# Antibody Fv substitutions against a GIY-YIG domain-containing protein

The target was a GIY-YIG domain-containing protein.

Target sequence: MDEFVVYILYSEKFSKNYTGFTSNLIARFNSHNLLETKGYTLKFRPWKVIHVEFFDSKSKAMKREKYLKTGIGRNFIQKLIANQ

Starting Fv, numbered sequentially along each chain: VH: EVQLLESGGGLVQPGGSLRLSCAASGFNFELYSMSWVRQAPGKGLEWVSSILLLDSPTYYADSVKGRFTISRDNSKNTLYLQMNSLRAEDTAVYYCARLKLNPNSLLYYPDVWGQGTTVTVSS VL: QAVLTQPASLSASPGASASLTCTLRSGINVGSYYIYWYQQKPGSPPQYLLRYYSDSDKQQGSGVPSRFSGSKDASANAGILLISGLQSEDEADYYCMITRFRGTVFGGGTKLTVL

Here is the predicted structure of the unmutated complex.
């Protein structure tokens, strides 16, 4: 059974964050941090994972990702970052 | 000093209900995932339920799914476990635990535990 | 089959070493998991001791003496908690644990007696 993961990345060096979802967190994290040759996350390496949530369906993970990108979600992510 | 204090345990008949509470202090409660772990008399530890940030998602052991509900009230720094349809095998000390992220495995583990509250389910 | 198996009891002398094992069920490989260890004294809650994945990826719990250490025995498919220089206060129950995506799994615990 596939697991879907919603994750939050933090770049301490650049004070940037990124929220995404994936079915393979380890591979996706390595893609963001090492292997991608273009895109937003390349610009602000290195990244660390500060939060993960697990879901049994893609639709649940996508809905949660959208929620975390709202104003309420963004405010909460700022609090997570401040606690780092 | 991080502290977790459980309450609400007691003696209840099979089929009954109890609500456990866990009062948290010494840390930013809303920023931590939380868990319940139980220990039957003379037995080992059994994970019961976990709740992540923003009151979701929640996870349950198969033995309690559909009967127990984990929740939290961040304004009161309190974790709850609503236990319904209680059975004799639910008799245990119930521990509240704070979860911390292992940055390398990307999975959560209990790092701080409360003192526990005792639930006895007996006819 | 239990996911994690621990011997029910172990005895050792003050000043000696104790080696507590946590064996993973056939079909799951100890090399793929962090093995977490918890100590529980009578009448008290569990306390986090340490975790071990490899010599370069391990972590001691806050305030836990260095005489507590973790390792793995790949041939036995087991995590190991080593307690050197045993003291009377080390007498306790010891639980291993692994984490999975949606929860944790504990071993049955080992009662360590210091004679």
């Amino acid at each position: 059974m596939d697991e879907f993961v919603v994750y939050i990345l933090y770049s301490e060096k650049f004070s940037k964050n990124y929220t995404g979802f994936t079915s393979n967190l380890i591979a996706r994290f390595n893609s963001h941090n090492l292997l991608e040759t273009k895109g937003y996350t390349l610009k602000f390496r290195p990244w660390k994972v500060i939060h993960v949530e697990f879901f049994d369906s893609k639709s649940k993970a996508m809905k949660r990702e959208k929620y975390l990108k709202t104003g309420i979600g963004r405010n909460f992510i700022q609090k997570l970052i401040a606690n780092q | 000093e991080v502290q977790l204090l459980e309450s609400g345990g007691g003696l209840v008949q099979p089929g009954g209900s109890l609500r456990l509470s866990c009062a948290a202090s010494g840390f930013n409660f809303e920023l931590y995932s939380m868990s319940w772990v139980r220990q039957a008399p003379g037995k080992g530890l059994e994970w019961v339920s976990s709740i992540l940030l923003l009151d979701s998602p929640t996870y349950y052991a198969d033995s309690v799914k559909g009967r127990f509900t984990i929740s939290r009230d961040n304004s009161k720094n309190t974790l709850y476990l609503q236990m319904n349809s209680l059975r004799a095998e639910d008799t245990a000390v119930y521990y509240c635990a704070r979860l911390k992220l292992n940055p390398n495995s990307l999975l959560y583990y209990p790092d701080v535990w409360g003192q526990g509250t005792t639930v006895t389910v007996s006819s | 089959q239990a996911v994690l198996t621990q011997p029910a009891s172990l005895s050792a002398s003050p000043g000696a070493s104790a080696s507590l094992t946590c064996t993973l069920r056939s079909g799951i490989n100890v090399g793929s998991y962090y093995i977490y260890w918890y100590q529980q004294k009578p009448g008290s809650p569990p306390q986090y001791l340490l975790r071990y994945y490899s010599d370069s990826d391990k972590q001691q719990g806050s305030g836990v003496p260095s005489r507590f250490s973790g390792s793995k025995d790949a041939s036995a498919n087991a995590g190991i908690l080593l307690i050197s220089g045993l003291q009377s206060e080390d007498e306790a129950d010891y639980y291993c644990m692994i984490t999975r995506f949606r929860g944790t799994v504990f071993g049955g615990g080992t009662k360590l007696t210091v004679l």

However plausible they look, all structures and binding effects here were computed, not measured.

## Candidate 1: heavy L31->I + S56->R + Y59->L

This candidate ranked far lower than the start. Heavy L31 had rested against target F76, K79 and N83, heavy S56 had made a backbone hydrogen bond with target R64, and heavy Y59 had both touched target F54 and bonded to its backbone. Leucine cannot make that last bond, a possible cause, but no reliable pose emerged to check.

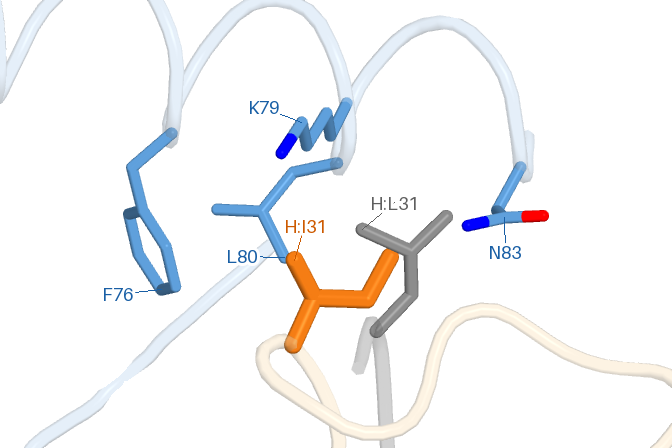
Heavy L31->I near target F76, K79, L80 and N83, with the old side chain gray, the new one orange and target residues blue. Throughout, dashed lines are the polar contacts of just the one model drawn; only those that persist from model to model count as bonds in the text.

## Candidate 2: light F101->E

Predicted binding was essentially unchanged, so the start remained the running best. Light F101 had touched target E3 and F54. Glutamate kept only F54, and heavy Y59 lost its packing against that same residue. Apparently the aromatic ring at light 101 was dispensable.

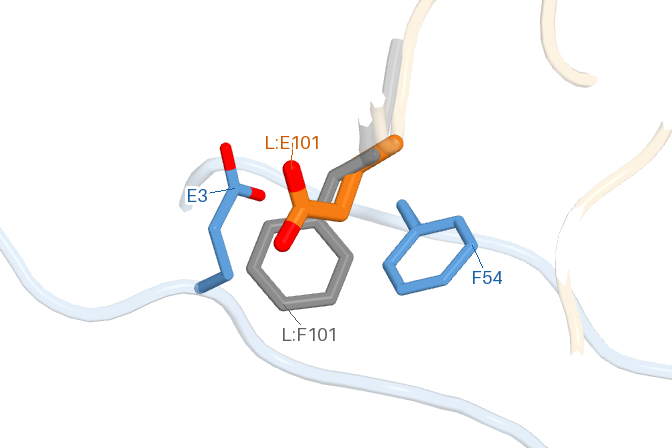
Light F101->E beside target E3 and F54.

## Candidate 3: heavy S56->T + L107->F

The pair ranked about level with the start and was not kept. Like serine, heavy T56 hydrogen-bonded to target R64, while heavy F107 took over leucine's contact with target F54. Both substitutions preserved the local chemistry, which probably explains the tie.

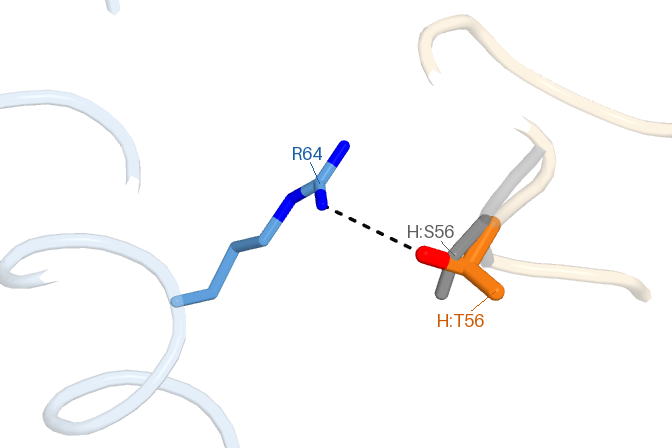
Heavy S56->T beside target R64.

## Candidate 4: heavy Y59->F + L106->E

The modelled interaction got much weaker than the start's, with no trustworthy pose. Phenylalanine removed the hydroxyl linking heavy Y59 to the backbone of target F54. Glutamate put a charge where heavy L106 had met the hydrophobic target residues L25, I26 and V49. Either could have been costly, since hydrophobic surfaces do little to replace the water around a charge and a backbone group needs a partner when buried.

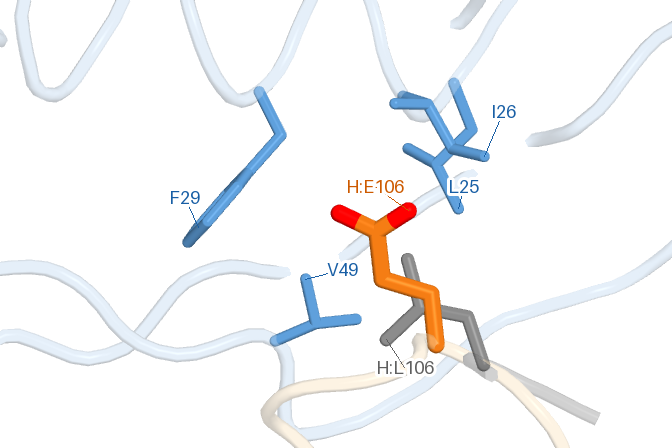
Heavy L106->E with target L25, I26, F29 and V49.

## Candidate 5: heavy L31->D + Y32->H

Relative to the start, predicted binding was reduced. Heavy L31 had lain against target F76, K79 and N83, whereas heavy Y32 only grazed N83. Losing leucine's nonpolar surface seems the likelier cause, but the substitutions came together and the new geometry was uncertain.

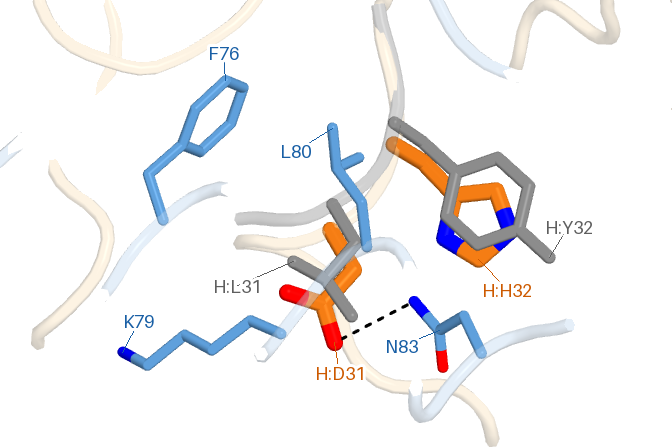
Heavy L31->D + Y32->H with target F76, K79, L80 and N83.

## Candidate 6: heavy Y108->S

This single substitution ranked worse than the start. Heavy Y108 had hydrogen-bonded to target H51 and the backbone of target V52, while also packing against V52. The variant could not be placed confidently, but serine was presumably too small to do all those jobs.

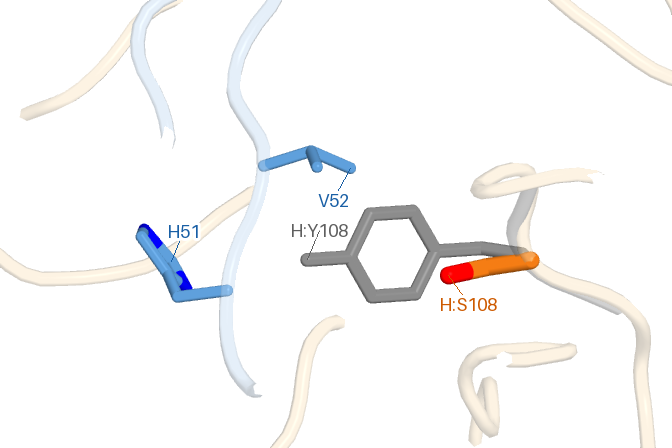
Heavy Y108->S beside target H51 and V52.

## Candidate 7: heavy E30->G + light F101->I

The modelled interaction got weaker than the start's, and the pose was unreliable. Glycine removed the salt bridge from heavy E30 to target K79, and isoleucine replaced the ring touching target E3 and F54. Because light 101 had already tolerated glutamate, suspicion falls more on the heavy substitution.

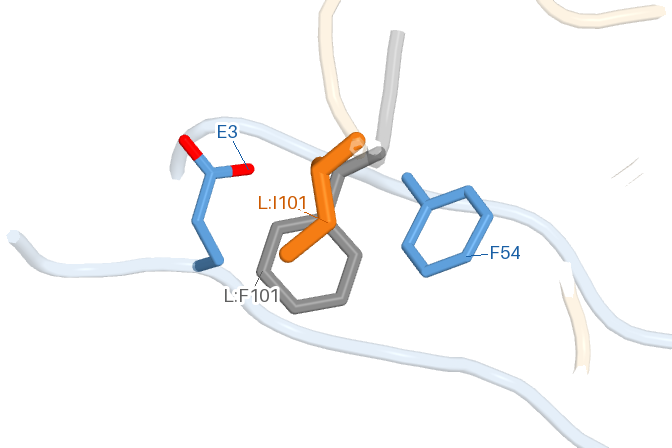
Light F101->I beside target E3 and F54.

## Candidate 8: heavy L53->P + L54->G + S56->G

Predicted binding was greatly improved over the start, making this the running best. Heavy P53 retained leucine's contacts with target H51 and F76 and its backbone hydrogen bond to target R64. Heavy G54 traded packing against target R64, Y67 and F76 for a backbone bond to R64. Heavy G56 lost serine's bond and only brushed target E53 and R64.

Nearby, heavy D55 gained a backbone bond to target R64, plus a hydrogen bond and packing with target Y67. Heavy Y108 lost its bond to target H51. Proline restricts a backbone and glycine permits unusual turns, so together they may have helped CDR-H2 fit, though no single substitution can take the credit.

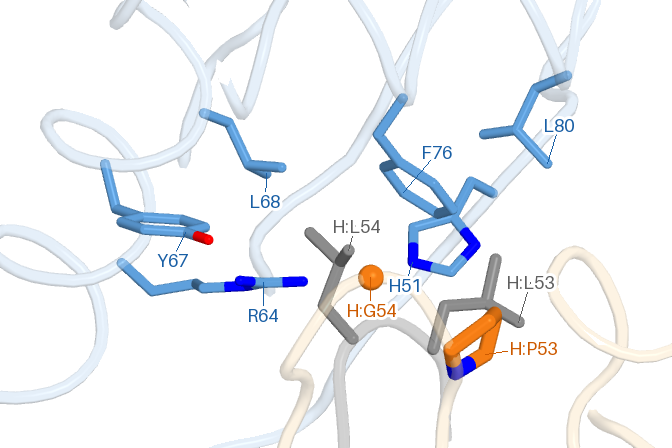
Heavy L53->P + L54->G among target H51, R64, Y67, L68, F76 and L80.

## Candidate 9: heavy G54->R + Y59->L

Against candidate 8, this ranked far worse and gave no dependable pose. Heavy G54 had bonded through its backbone to target R64, so arginine may have brought two positive charges together. Leucine again removed the ring and hydroxyl that heavy Y59 presented to target F54.

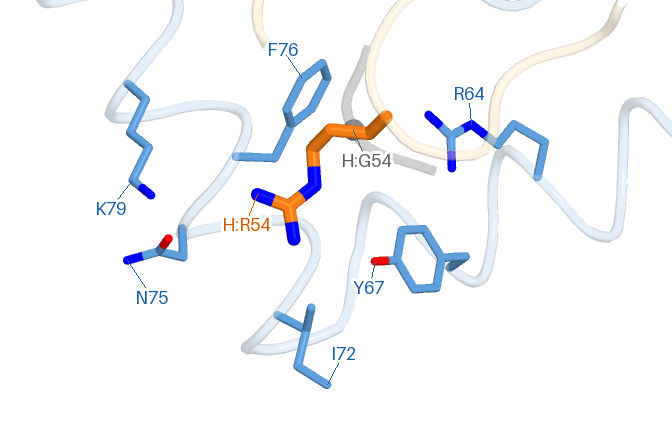
Heavy G54->R with target R64, Y67, I72, N75, F76 and K79.

## Candidate 10: heavy G54->L

Returning to leucine ranked higher than candidate 8 and was carried forward. Heavy L54 kept the backbone bond to target R64 and added packing against target Y67 and F76. Heavy Y32 gained a hydrogen bond to target N83, while heavy D55 lost its recently acquired contacts.

Covering the two aromatic rings probably outweighed those losses. The result also suggests that candidate 8 had improved despite its glycine at heavy 54.

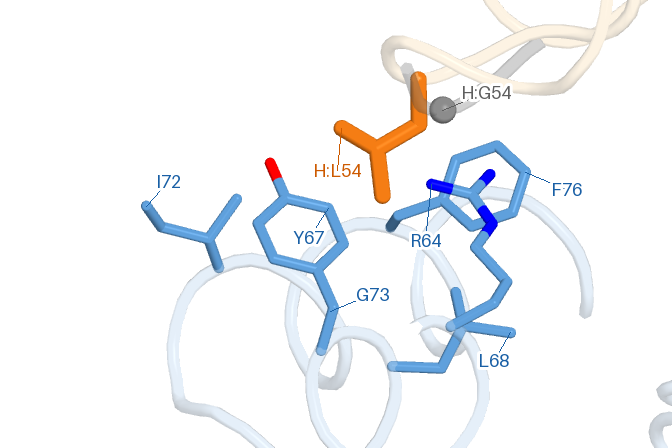
Heavy G54->L among target R64, Y67, L68, I72, G73 and F76.

## Candidate 11: heavy L106->F + light F101->P

The modelled interaction got stronger than candidate 10's, and both substitutions joined the running best. In candidate 10, heavy L106 had touched target L25 and V49; phenylalanine reached I26 and F29 as well. Light P101 kept the existing contacts with target E3 and F54. Fuller coverage of the hydrophobic patch is a reasonable explanation, although neither substitution was tested alone.

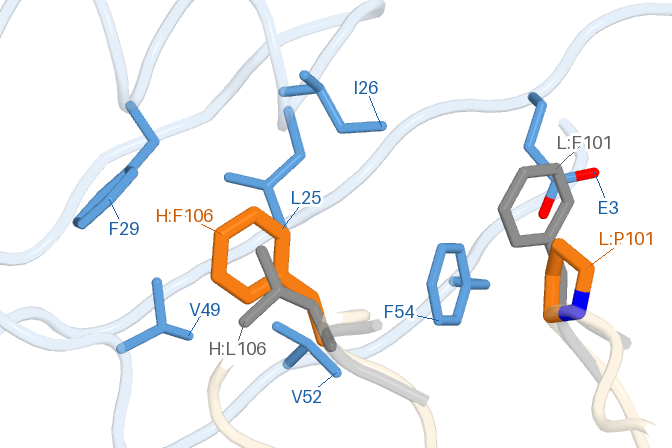
Heavy L106->F + light F101->P with target E3, L25, I26, F29, V49, V52 and F54.

## Candidate 12: heavy N28->D + heavy Y108->K + light P101->Q

This combination ranked lower than candidate 11. Heavy K108 still bonded to the backbone of target V52, but lacked tyrosine's packing there and its bond to target H51, which had re-formed in the running best. Heavy D28 lost a marginal contact with target N83, and light Q101 still touched target E3 and F54. Light R102 also lost a hydrogen bond to the backbone of target F55. Taken with candidate 6, this points to the missing tyrosine.

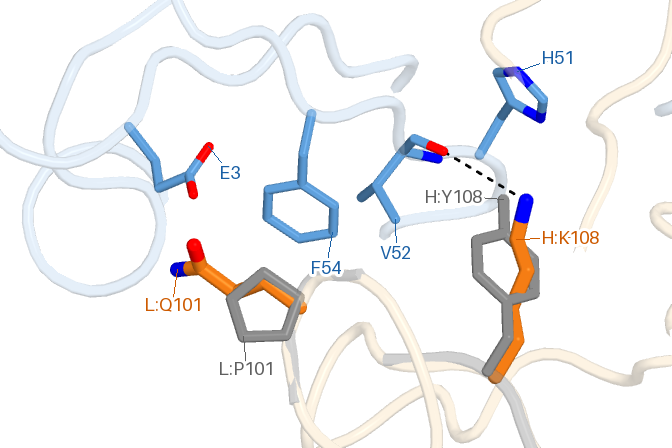
Light P101->Q + heavy Y108->K with target E3, H51, V52 and F54.

## Candidate 13: heavy E30->R + P103->L + L107->F

Predicted binding was sharply reduced from candidate 11. Heavy R30 replaced the salt bridge to target K79 with a nearby like charge, making repulsion the leading explanation. Heavy L103 grazed target V49, whereas proline had made no steady contact, and heavy F107 stayed against target F54. Light R102 again lost its bond to target F55.

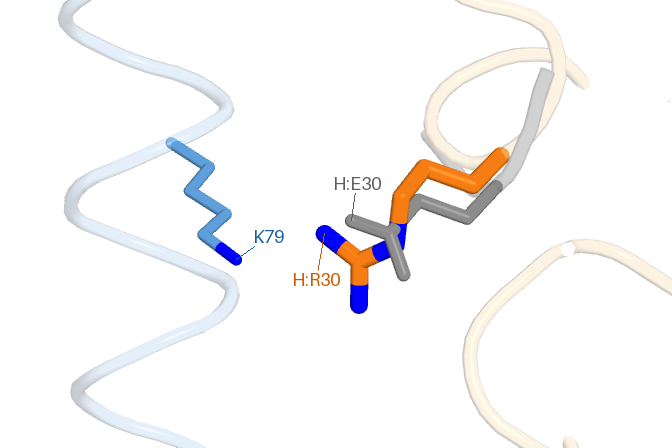
Heavy E30->R beside target K79.

## Candidate 14: heavy Y32->S

The ranking hardly moved, leaving candidate 11 as the running best. Serine gave up tyrosine's hydrogen bond to target N83, while heavy N28 settled against that residue. Either the bond contributed little or the new contact compensated.

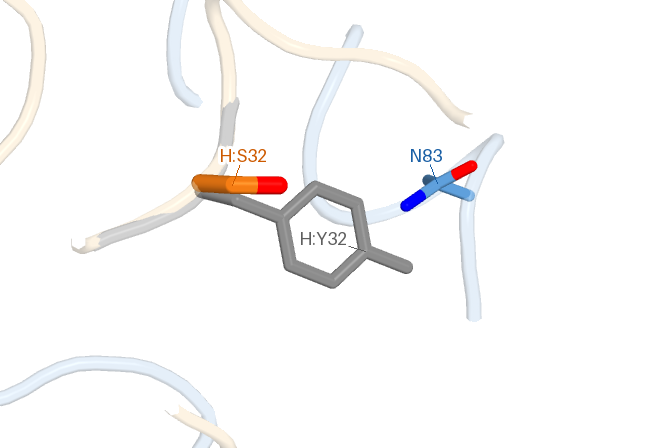
Heavy Y32->S beside target N83.

## Candidate 15: heavy N28->L + L54->F

Predicted binding was about the same as for candidate 11, and neither substitution was kept. Heavy L28 made fuller contact with target N83. Heavy F54 touched target I72 and F76 instead of Y67 and F76, and both it and heavy P53 lost their backbone bonds to target R64.

Heavy D55 gained a salt bridge to target R64 and both bonded to and packed against target Y67. Meanwhile, heavy Y32 lost its bond to target N83, and light R102 its salt bridge to target E3. The gains and losses appear to have cancelled.

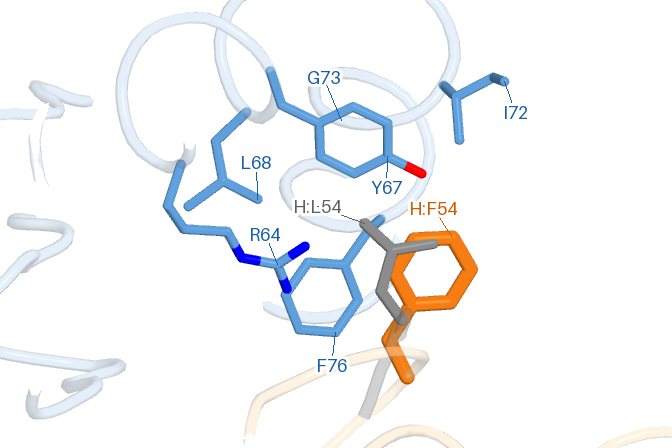
Heavy L54->F among target R64, Y67, L68, I72, G73 and F76.

## Candidate 16: heavy E30->Y + heavy Y59->F + light P101->M

Compared with candidate 11, the modelled interaction got far weaker. Heavy Y30 touched target K79 without the salt bridge, and heavy F59 touched target F54 without the bond to its backbone. Light M101 preserved contact with target E3 and F54. Since all three positions still packed, the two lost polar interactions were probably responsible.

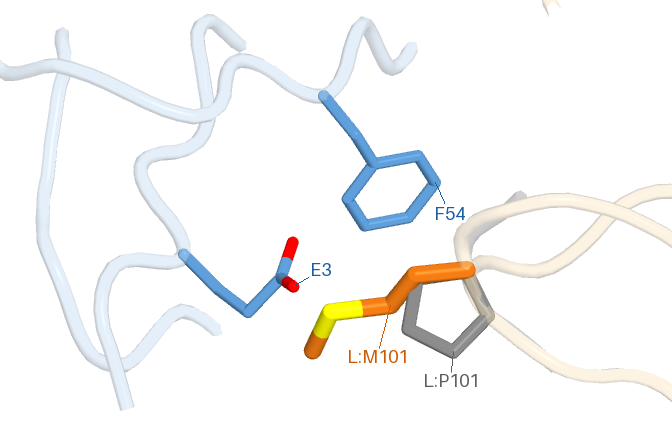
Light P101->M beside target E3 and F54.

## The best design: heavy L53->P + heavy S56->G + heavy L106->F + light F101->P

Candidate 11 finished as the overall best, ranking far higher than the start.

Final sequence: VH: EVQLLESGGGLVQPGGSLRLSCAASGFNFELYSMSWVRQAPGKGLEWVSSILPLDGPTYYADSVKGRFTISRDNSKNTLYLQMNSLRAEDTAVYYCARLKLNPNSFLYYPDVWGQGTTVTVSS VL: QAVLTQPASLSASPGASASLTCTLRSGINVGSYYIYWYQQKPGSPPQYLLRYYSDSDKQQGSGVPSRFSGSKDASANAGILLISGLQSEDEADYYCMITRPRGTVFGGGTKLTVL

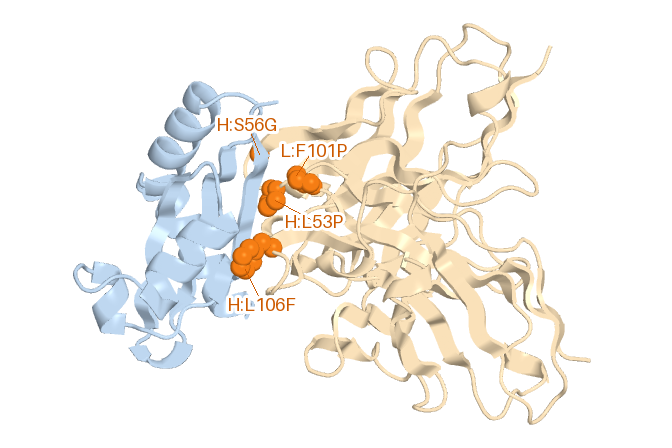
The final complex, with the target pale blue, the binder pale orange and side chains that differ from the start as orange spheres.

## What this target wants from a binder

Along the target's strand, the predictions favored tyrosines that both pack and hydrogen-bond: heavy Y59 at target F54 and heavy Y108 at target H51 and V52. They also favored an acid at heavy 30, facing target K79. Every candidate altering one of these ranked worse, though only heavy 108 was changed alone.

Hydrophobic side chains were favored at heavy L31 and L54 around target F76, and at heavy F106 over target L25, I26, F29 and V49. In CDR-H2, the preferred combination was heavy P53, L54 and G56, with the first two offering backbone bonds to target R64. Heavy 32, heavy 107 and light 101 tolerated some variation. Heavy L52, P57 and L101 and light R102 also contacted the target but were never varied.

The predictions argue against shrinking heavy 108 to serine and, less directly, against removing the heavy Y59 hydroxyl, putting acids at heavy 31 or 106, or placing arginine at heavy 30 or 54, near target K79 and R64.